# Mutations in a minibinder against a Homburgvirus His-Me finger endonuclease

The target is a His-Me finger endonuclease from Homburgvirus, or possibly one domain of it.

Target sequence: MAKARDILDAKKWTEIRDFRRYSINRDGEVANNITGHLLKVSFAPRLGYTVKLVDDTSNLQQVVKLADLLARTFVPSVLGATQVVFIDGDKKNLDLNNLEYRL

Starting binder sequence: SNNVQYRIYIRQLKEYIEQNGITSPEAIREFLEEQRKELRRSPFPEDVKEKFLEVIDQFEREVLGQ

All structures and effects on binding described here are computed predictions, not laboratory measurements.

## Trial 1: Y to I at position 9

The binder's Y9, in helix 1, lies against the target loop residues P76, S77 and V78. Changing it to I is expected to hurt, so the starting design remains the incumbent, the best design so far. The variant cannot be placed on the target with confidence. A short, branched side chain probably cannot cover the loop as a broad ring does.

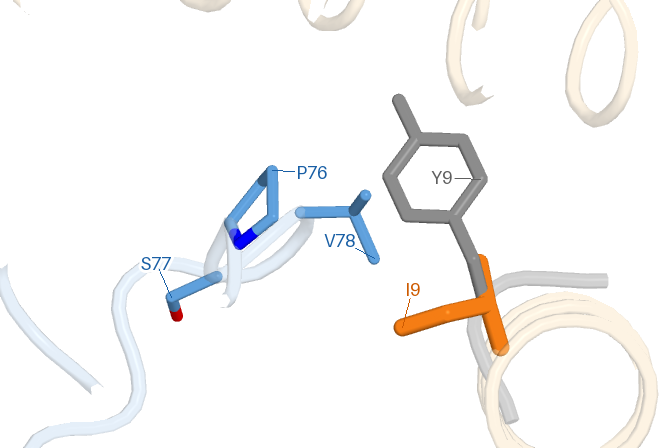
Y to I at binder position 9 beside P76, S77 and V78, with the old side chain gray, the new one orange and target residues blue. The close-ups each come from a single predicted structure, whose polar contacts are dashed; the discussion ignores those that don't recur across predictions.

## Trial 2: I to K at position 8

I8, also in helix 1, rests against the target's E100. With K in its place, the design scores level with the incumbent and is not kept. K8 touches the target's I87 and hydrogen-bonds to the backbone of N97 and L99. The binder's Q5 comes to touch N97 but loses its bonds to the backbone of L96 and L99, so gains and losses may cancel.

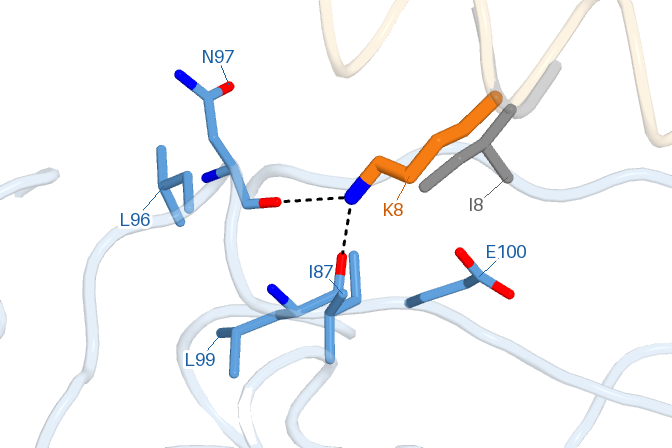
I to K at position 8, with the target's I87, N97, L99 and E100.

## Trial 3: F to W at position 44

F44, in the loop between binder helices 2 and 3, contacts the target from T73 through P76. The W variant is inferior by the score and is dropped. Its binding mode is uncertain, but the fused rings of W may be too bulky for a site that accommodates a single ring.

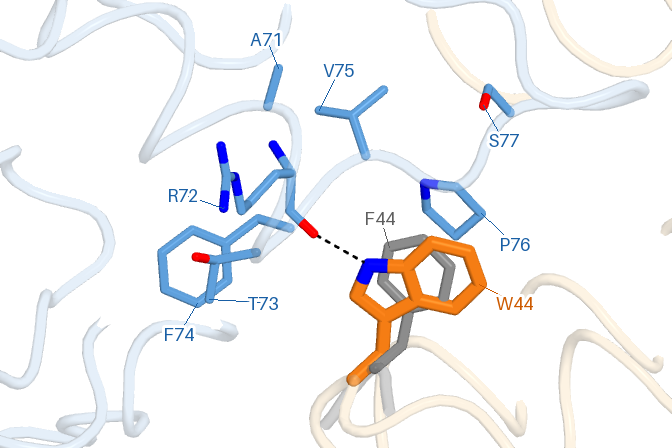
F to W at position 44, with target residues A71 through S77.

## Trial 4: Q to F at position 35

Q35, in helix 2, only grazes the target's V78. Predicted affinity is lower with F here, and the incumbent stays. No reliable complex emerges. Although a nonpolar ring might seem a good partner for valine, it could crowd the loop, and it gives up the amide's ability to form hydrogen bonds.

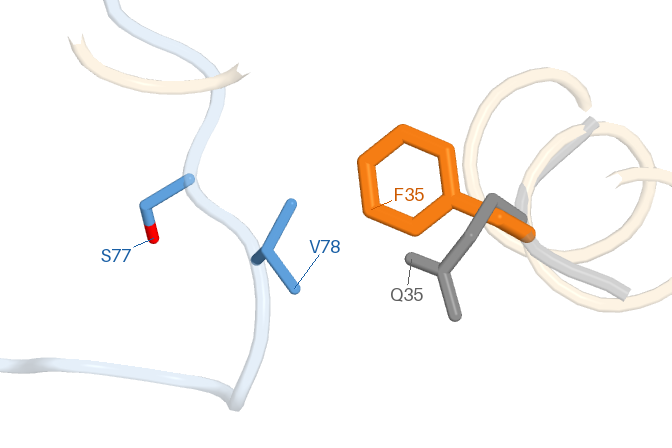
Q to F at position 35 near the target's S77 and V78, with the variant laid onto the earlier design's pose.

## Trial 5: D to N at position 47

D47, in helix 3, forms a salt bridge with the target's R26. The N variant scores below the incumbent and is set aside. Its placement is unresolved. Because N has nearly the shape of D without the charge, the likely cause is lost attraction to this basic part of the target.

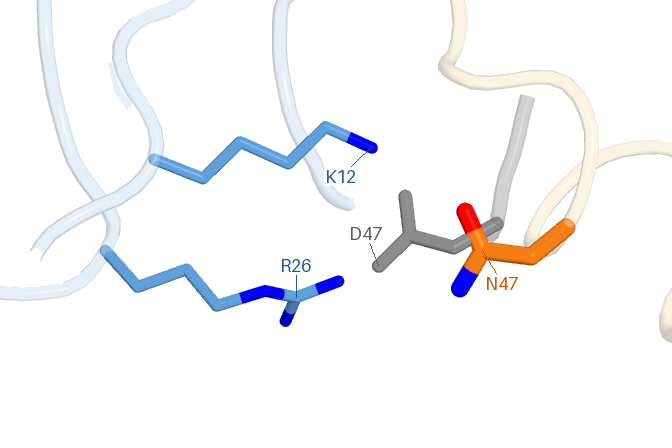
D to N at position 47, with the target's K12 and R26.

## Trial 6: V to A at position 48

V48, in helix 3, touches the target's P76. Trimming it to A is expected to hurt, and the mutation is discarded. The prediction settles on no dependable arrangement. A lone methyl group presumably gives up contact with the proline and offers nothing in exchange.

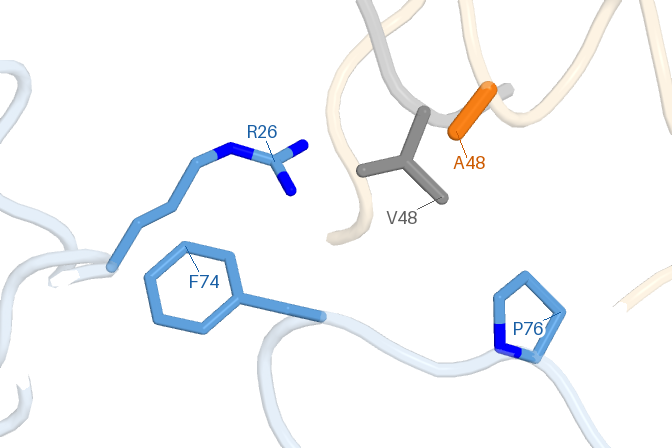
V to A at position 48, with the target's R26, F74 and P76.

## Trial 7: E to H at position 38, R to D at position 41, P to A at position 43

E38 and R41, in helix 2, have no consistent partner on the target, while P43, in the following loop, brushes the target's R17. The triple mutant is superior by the score and becomes the incumbent, carrying H38, D41 and A43 forward.

None of the new residues makes a lasting contact, although the binder's F31 now meets the target's V78. The contacts offer little explanation. Altered charge or loop flexibility could contribute, and no single mutation can be credited.

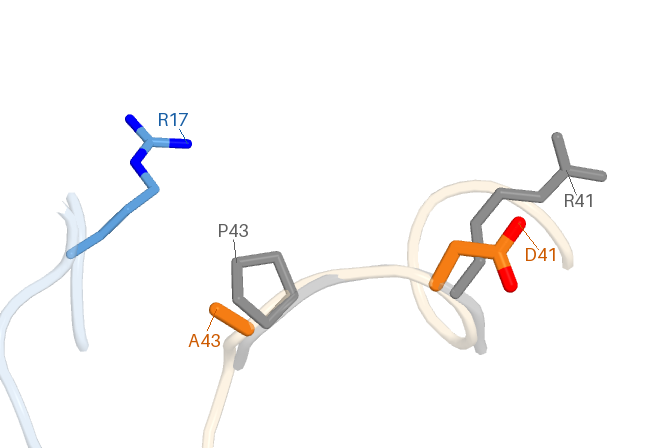
P to A at position 43 and R to D at position 41, with the target's R17.

## Trial 8: R to Y at position 11

R11, in helix 1, pairs with E100 on a target strand through a salt bridge. Replacing it with Y gives a lower predicted affinity, so R stays. Y11 finds no regular partner. The neutral ring apparently forfeits the charge pairing without supplying useful packing.

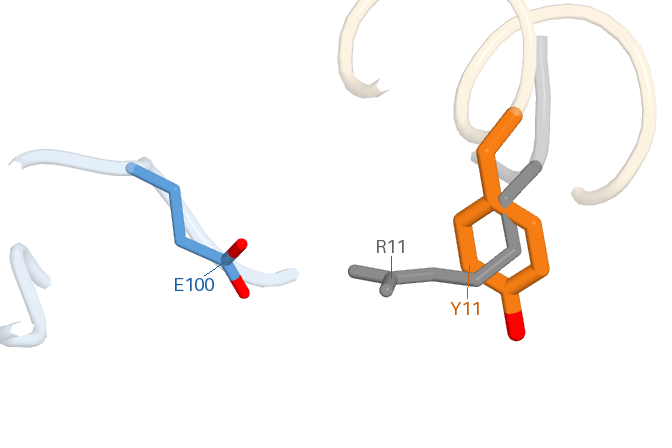
R to Y at position 11, with the target's E100.

## Trial 9: N to T at position 2, F to Y at position 31, P to K at position 45

N2, in helix 1, lightly touches the target's N97. F31, in helix 2, leans on V78, and the loop residue P45 lies against F74. Together the mutations score below the incumbent, and none is retained.

T2 has no persistent contact, Y31 only skims V78, and K45 meets T14 in place of F74. The binder's Q35 gains contact with V78, but L39 leaves P76 and D47 loses its salt bridge to R26. These losses could explain the result, though they cannot be traced to one mutation.

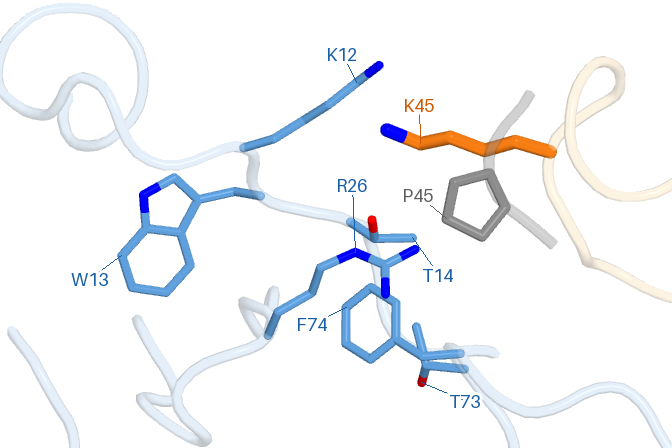
P to K at position 45, with target residues including T14, R26 and F74.

## Trial 10: Y to S at position 9

Y9 still spans the target's P76, S77 and V78. With S here, predicted affinity is much lower, and the variant is rejected. It has no trustworthy docked position. Serine keeps a hydroxyl but removes the entire ring, which, alongside the I variant, suggests that the loop needs a broad surface to lie against.

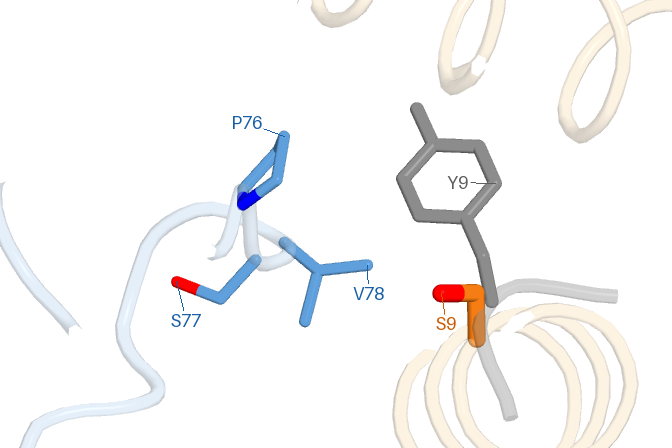
Y to S at position 9, with the target's P76, S77 and V78.

## Trial 11: L to R at position 39

L39, in helix 2, makes a nonpolar contact with the target's P76. The R variant scores far below the incumbent and goes no further. The model cannot seat it reliably. The binder's Y9, F44 and F52 also gather around this proline, and burying a long, charged side chain among them would probably be costly.

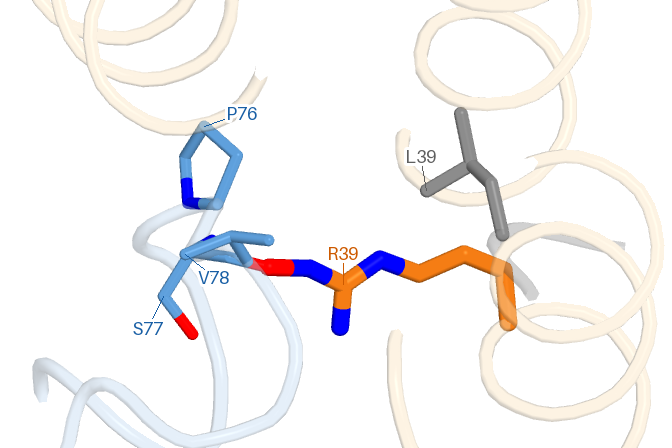
L to R at position 39, with the target's P76, S77 and V78.

## Trial 12: S to G at position 42

S42 lies in the loop after helix 2 and has no sustained contact with the target. Changing it to G is expected to help, and this design takes over as the incumbent.

G42 makes no sustained contact either. The binder's Q5 gains a hydrogen bond to the target's N97, while F44 loses contact with T73, F74 and V75. These shifts do not clearly explain the gain. Glycine may let the loop turn with less strain.

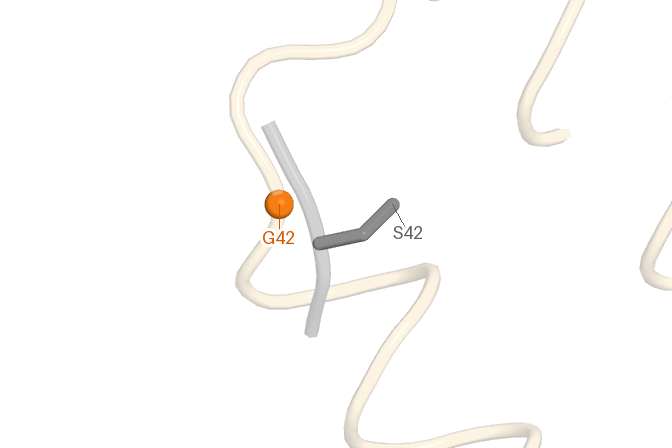
S to G at position 42, with no target residue close enough to be drawn.

## Trial 13: R to Y at position 11, L to I at position 13, L to Q at position 39

R11 forms the salt bridge to the target's E100, L13 in helix 1 touches V78, and L39 touches P76. This combination is far inferior by the score, and the incumbent is unchanged. No convincing complex is predicted. Y11 was already unfavorable alone, and polar Q39 may suit the proline's surroundings poorly, as R did. The share due to each mutation, including I13, is unknown.

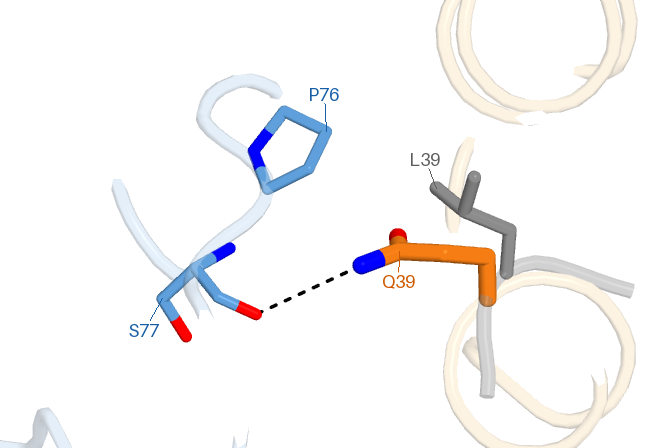
L to Q at position 39, with the target's P76 and S77.

## Trial 14: Y to F at position 9

Y9 covers the target's P76, S77 and V78, and F differs from it only in lacking the hydroxyl. The variant scores below the incumbent, so Y is kept. F9 touches the same residues, which leaves the drop unexplained by the contacts. The ring seems able to provide the packing, while the hydroxyl may matter in some subtler way in this design.

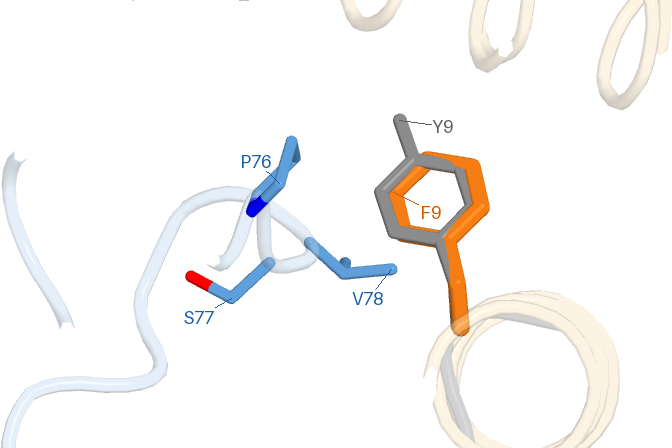
Y to F at position 9, with the target's P76, S77 and V78.

## Trial 15: V to D at position 48

V48 sits against the target's P76, next in sequence to the binder's D47. Predicted affinity is higher with D at position 48, and the variant becomes the incumbent.

D48 trades the proline contact for a salt bridge with R26. The binder's H38 now hydrogen-bonds to the side chain and backbone of S77, and Q5 bonds to the backbone of L96 in place of N97. Meanwhile, I8 loses its packing with E100, and Q12 its bond to the V78 backbone. The new charge pair is the likeliest benefit: unlike A, D replaces the lost contact with something useful.

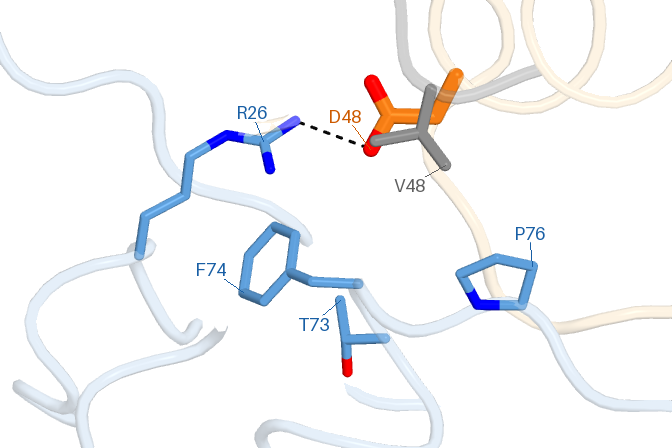
V to D at position 48, with the target's R26, T73, F74 and P76.

## Trial 16: Y to F at position 9, with D48 present

In the new incumbent, Y9 again rests on the target's P76, S77 and V78. Here the change to F is expected to hurt greatly, and it is not adopted. This time the binder's placement is itself in doubt. The cost of removing the hydroxyl appears to depend on the rest of the binder, for reasons the contacts do not reveal.

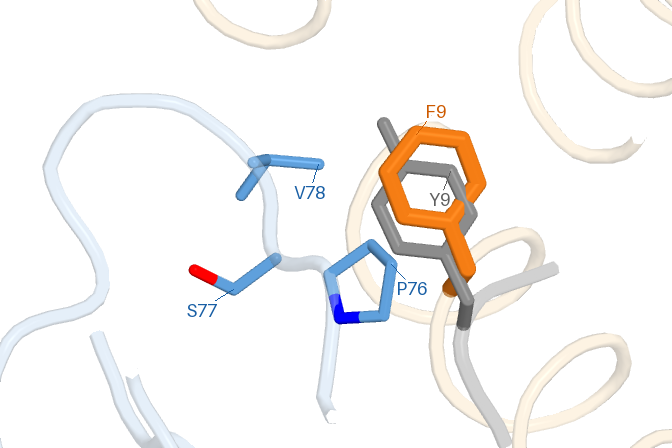
Y to F at position 9, shown with P76, S77 and V78 of the target.

## Trial 17: V to T at position 4, Y to F at position 9, F to Y at position 44

V4, in helix 1, touches the target's N97, and Y9 lies along P76 to V78. In this incumbent's model, F44 again contacts T73 through P76. The triple mutant scores above the incumbent and replaces it.

T4, F9 and Y44 keep the packing partners of the old residues, and Y44 adds hydrogen bonds to the backbone of V75 and S77. The binder's Q35 also gains a bond to the S77 backbone, while Q5 exchanges its bond to L96 for a packing contact.

Y44 is a plausible contributor, since it adds a polar group without the bulk of W. Its hydroxyl might even compensate for the one removed at position 9, as both rings meet the same loop. Neither Y44 nor T4 is tested alone, however, so the gain belongs to the combination.

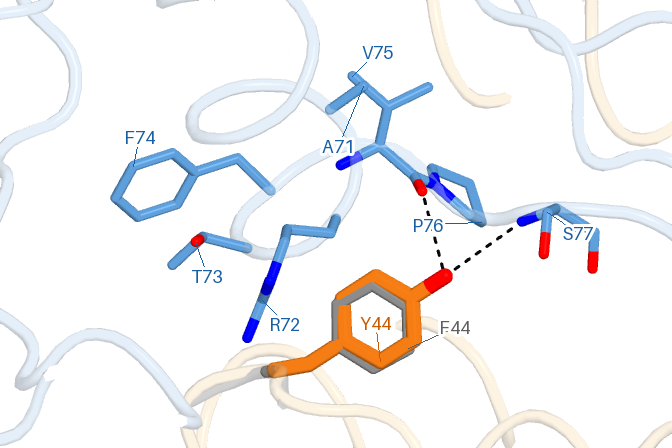
F to Y at position 44, with target residues A71 through S77.

## Trial 18: Q to L at position 66

Q66, the binder's C-terminal residue, has no stable contact with the target. Predicted affinity is essentially unchanged with L, and the incumbent stands. L66 does not engage the target either, which probably explains why its chemistry matters so little.

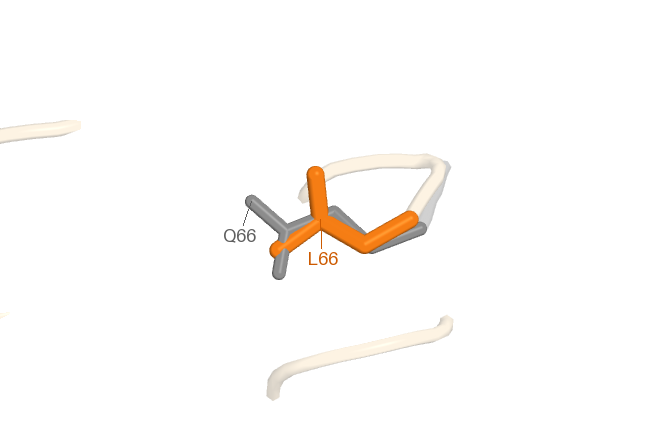
Q to L at position 66, with no target residue near enough to be drawn.

## Trial 19: I to Q at position 8

I8 now makes only glancing contact with the target's I87, N97 and E100. The Q variant is about equal by the score and is not carried forward. Q8 hydrogen-bonds to the backbone of N97, and the binder's Q12 gains contact with E100. As with K here, a new hydrogen bond brings no net gain, perhaps because it merely replaces one to water.

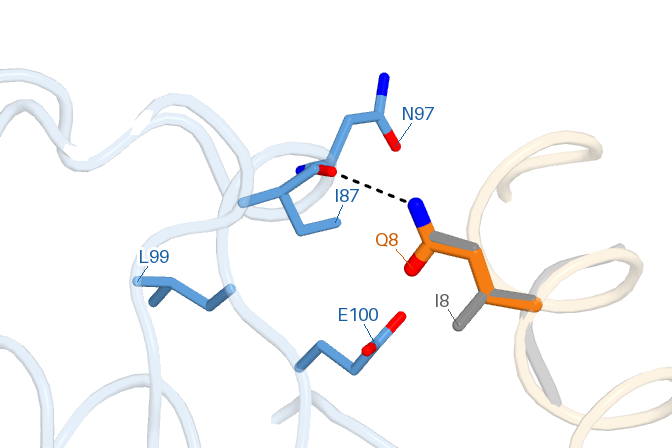
I to Q at position 8, with the target's I87, N97, L99 and E100.

## The final design

The best design is the one from trial 17, which scores far above the start and has a confidently predicted interface. It differs from the starting binder by T4, F9, H38, D41, G42, A43, Y44 and D48.

Final binder sequence: SNNTQYRIFIRQLKEYIEQNGITSPEAIREFLEEQRKHLRDGAYPEDDKEKFLEVIDQFEREVLGQ

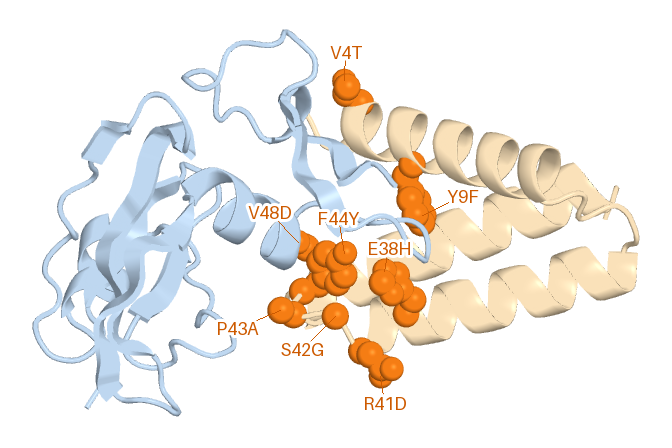
The whole final complex, with the target pale blue, the binder pale orange and the side chains that differ from the start as orange spheres.

## What this target wants from a binder

The predictions favor a largely nonpolar cradle for the target loop from V75 to L79. Binder positions 9, 39, 44 and 52 surround P76, while L13 and Y16 meet V78 and F31 meets L79. Position 9 prefers an aromatic ring: Y alongside F44, with F succeeding only in the company of T4 and Y44. Position 44 suits a single ring, and position 39 does best with L among the residues tried.

Polar groups complete the cradle in the final model. Y44, Q35 and H38 hydrogen-bond to the target loop's backbone. The binder backbone at D41 and G42 bonds to the target's R17, and glycine is favored over serine at position 42.

On either side, the predictions favor complementary charge. The binder's R11 pairs with the target's E100, and the acidic D47 and D48 pair with K12 and R26, respectively. Positions 8 and 66 tolerate the substitutions tried but gain nothing from them.

The predictions argue against I or S at position 9, F at 35, R at 39, W at 44 and A at 48, and against removing the charge at 11 or 47.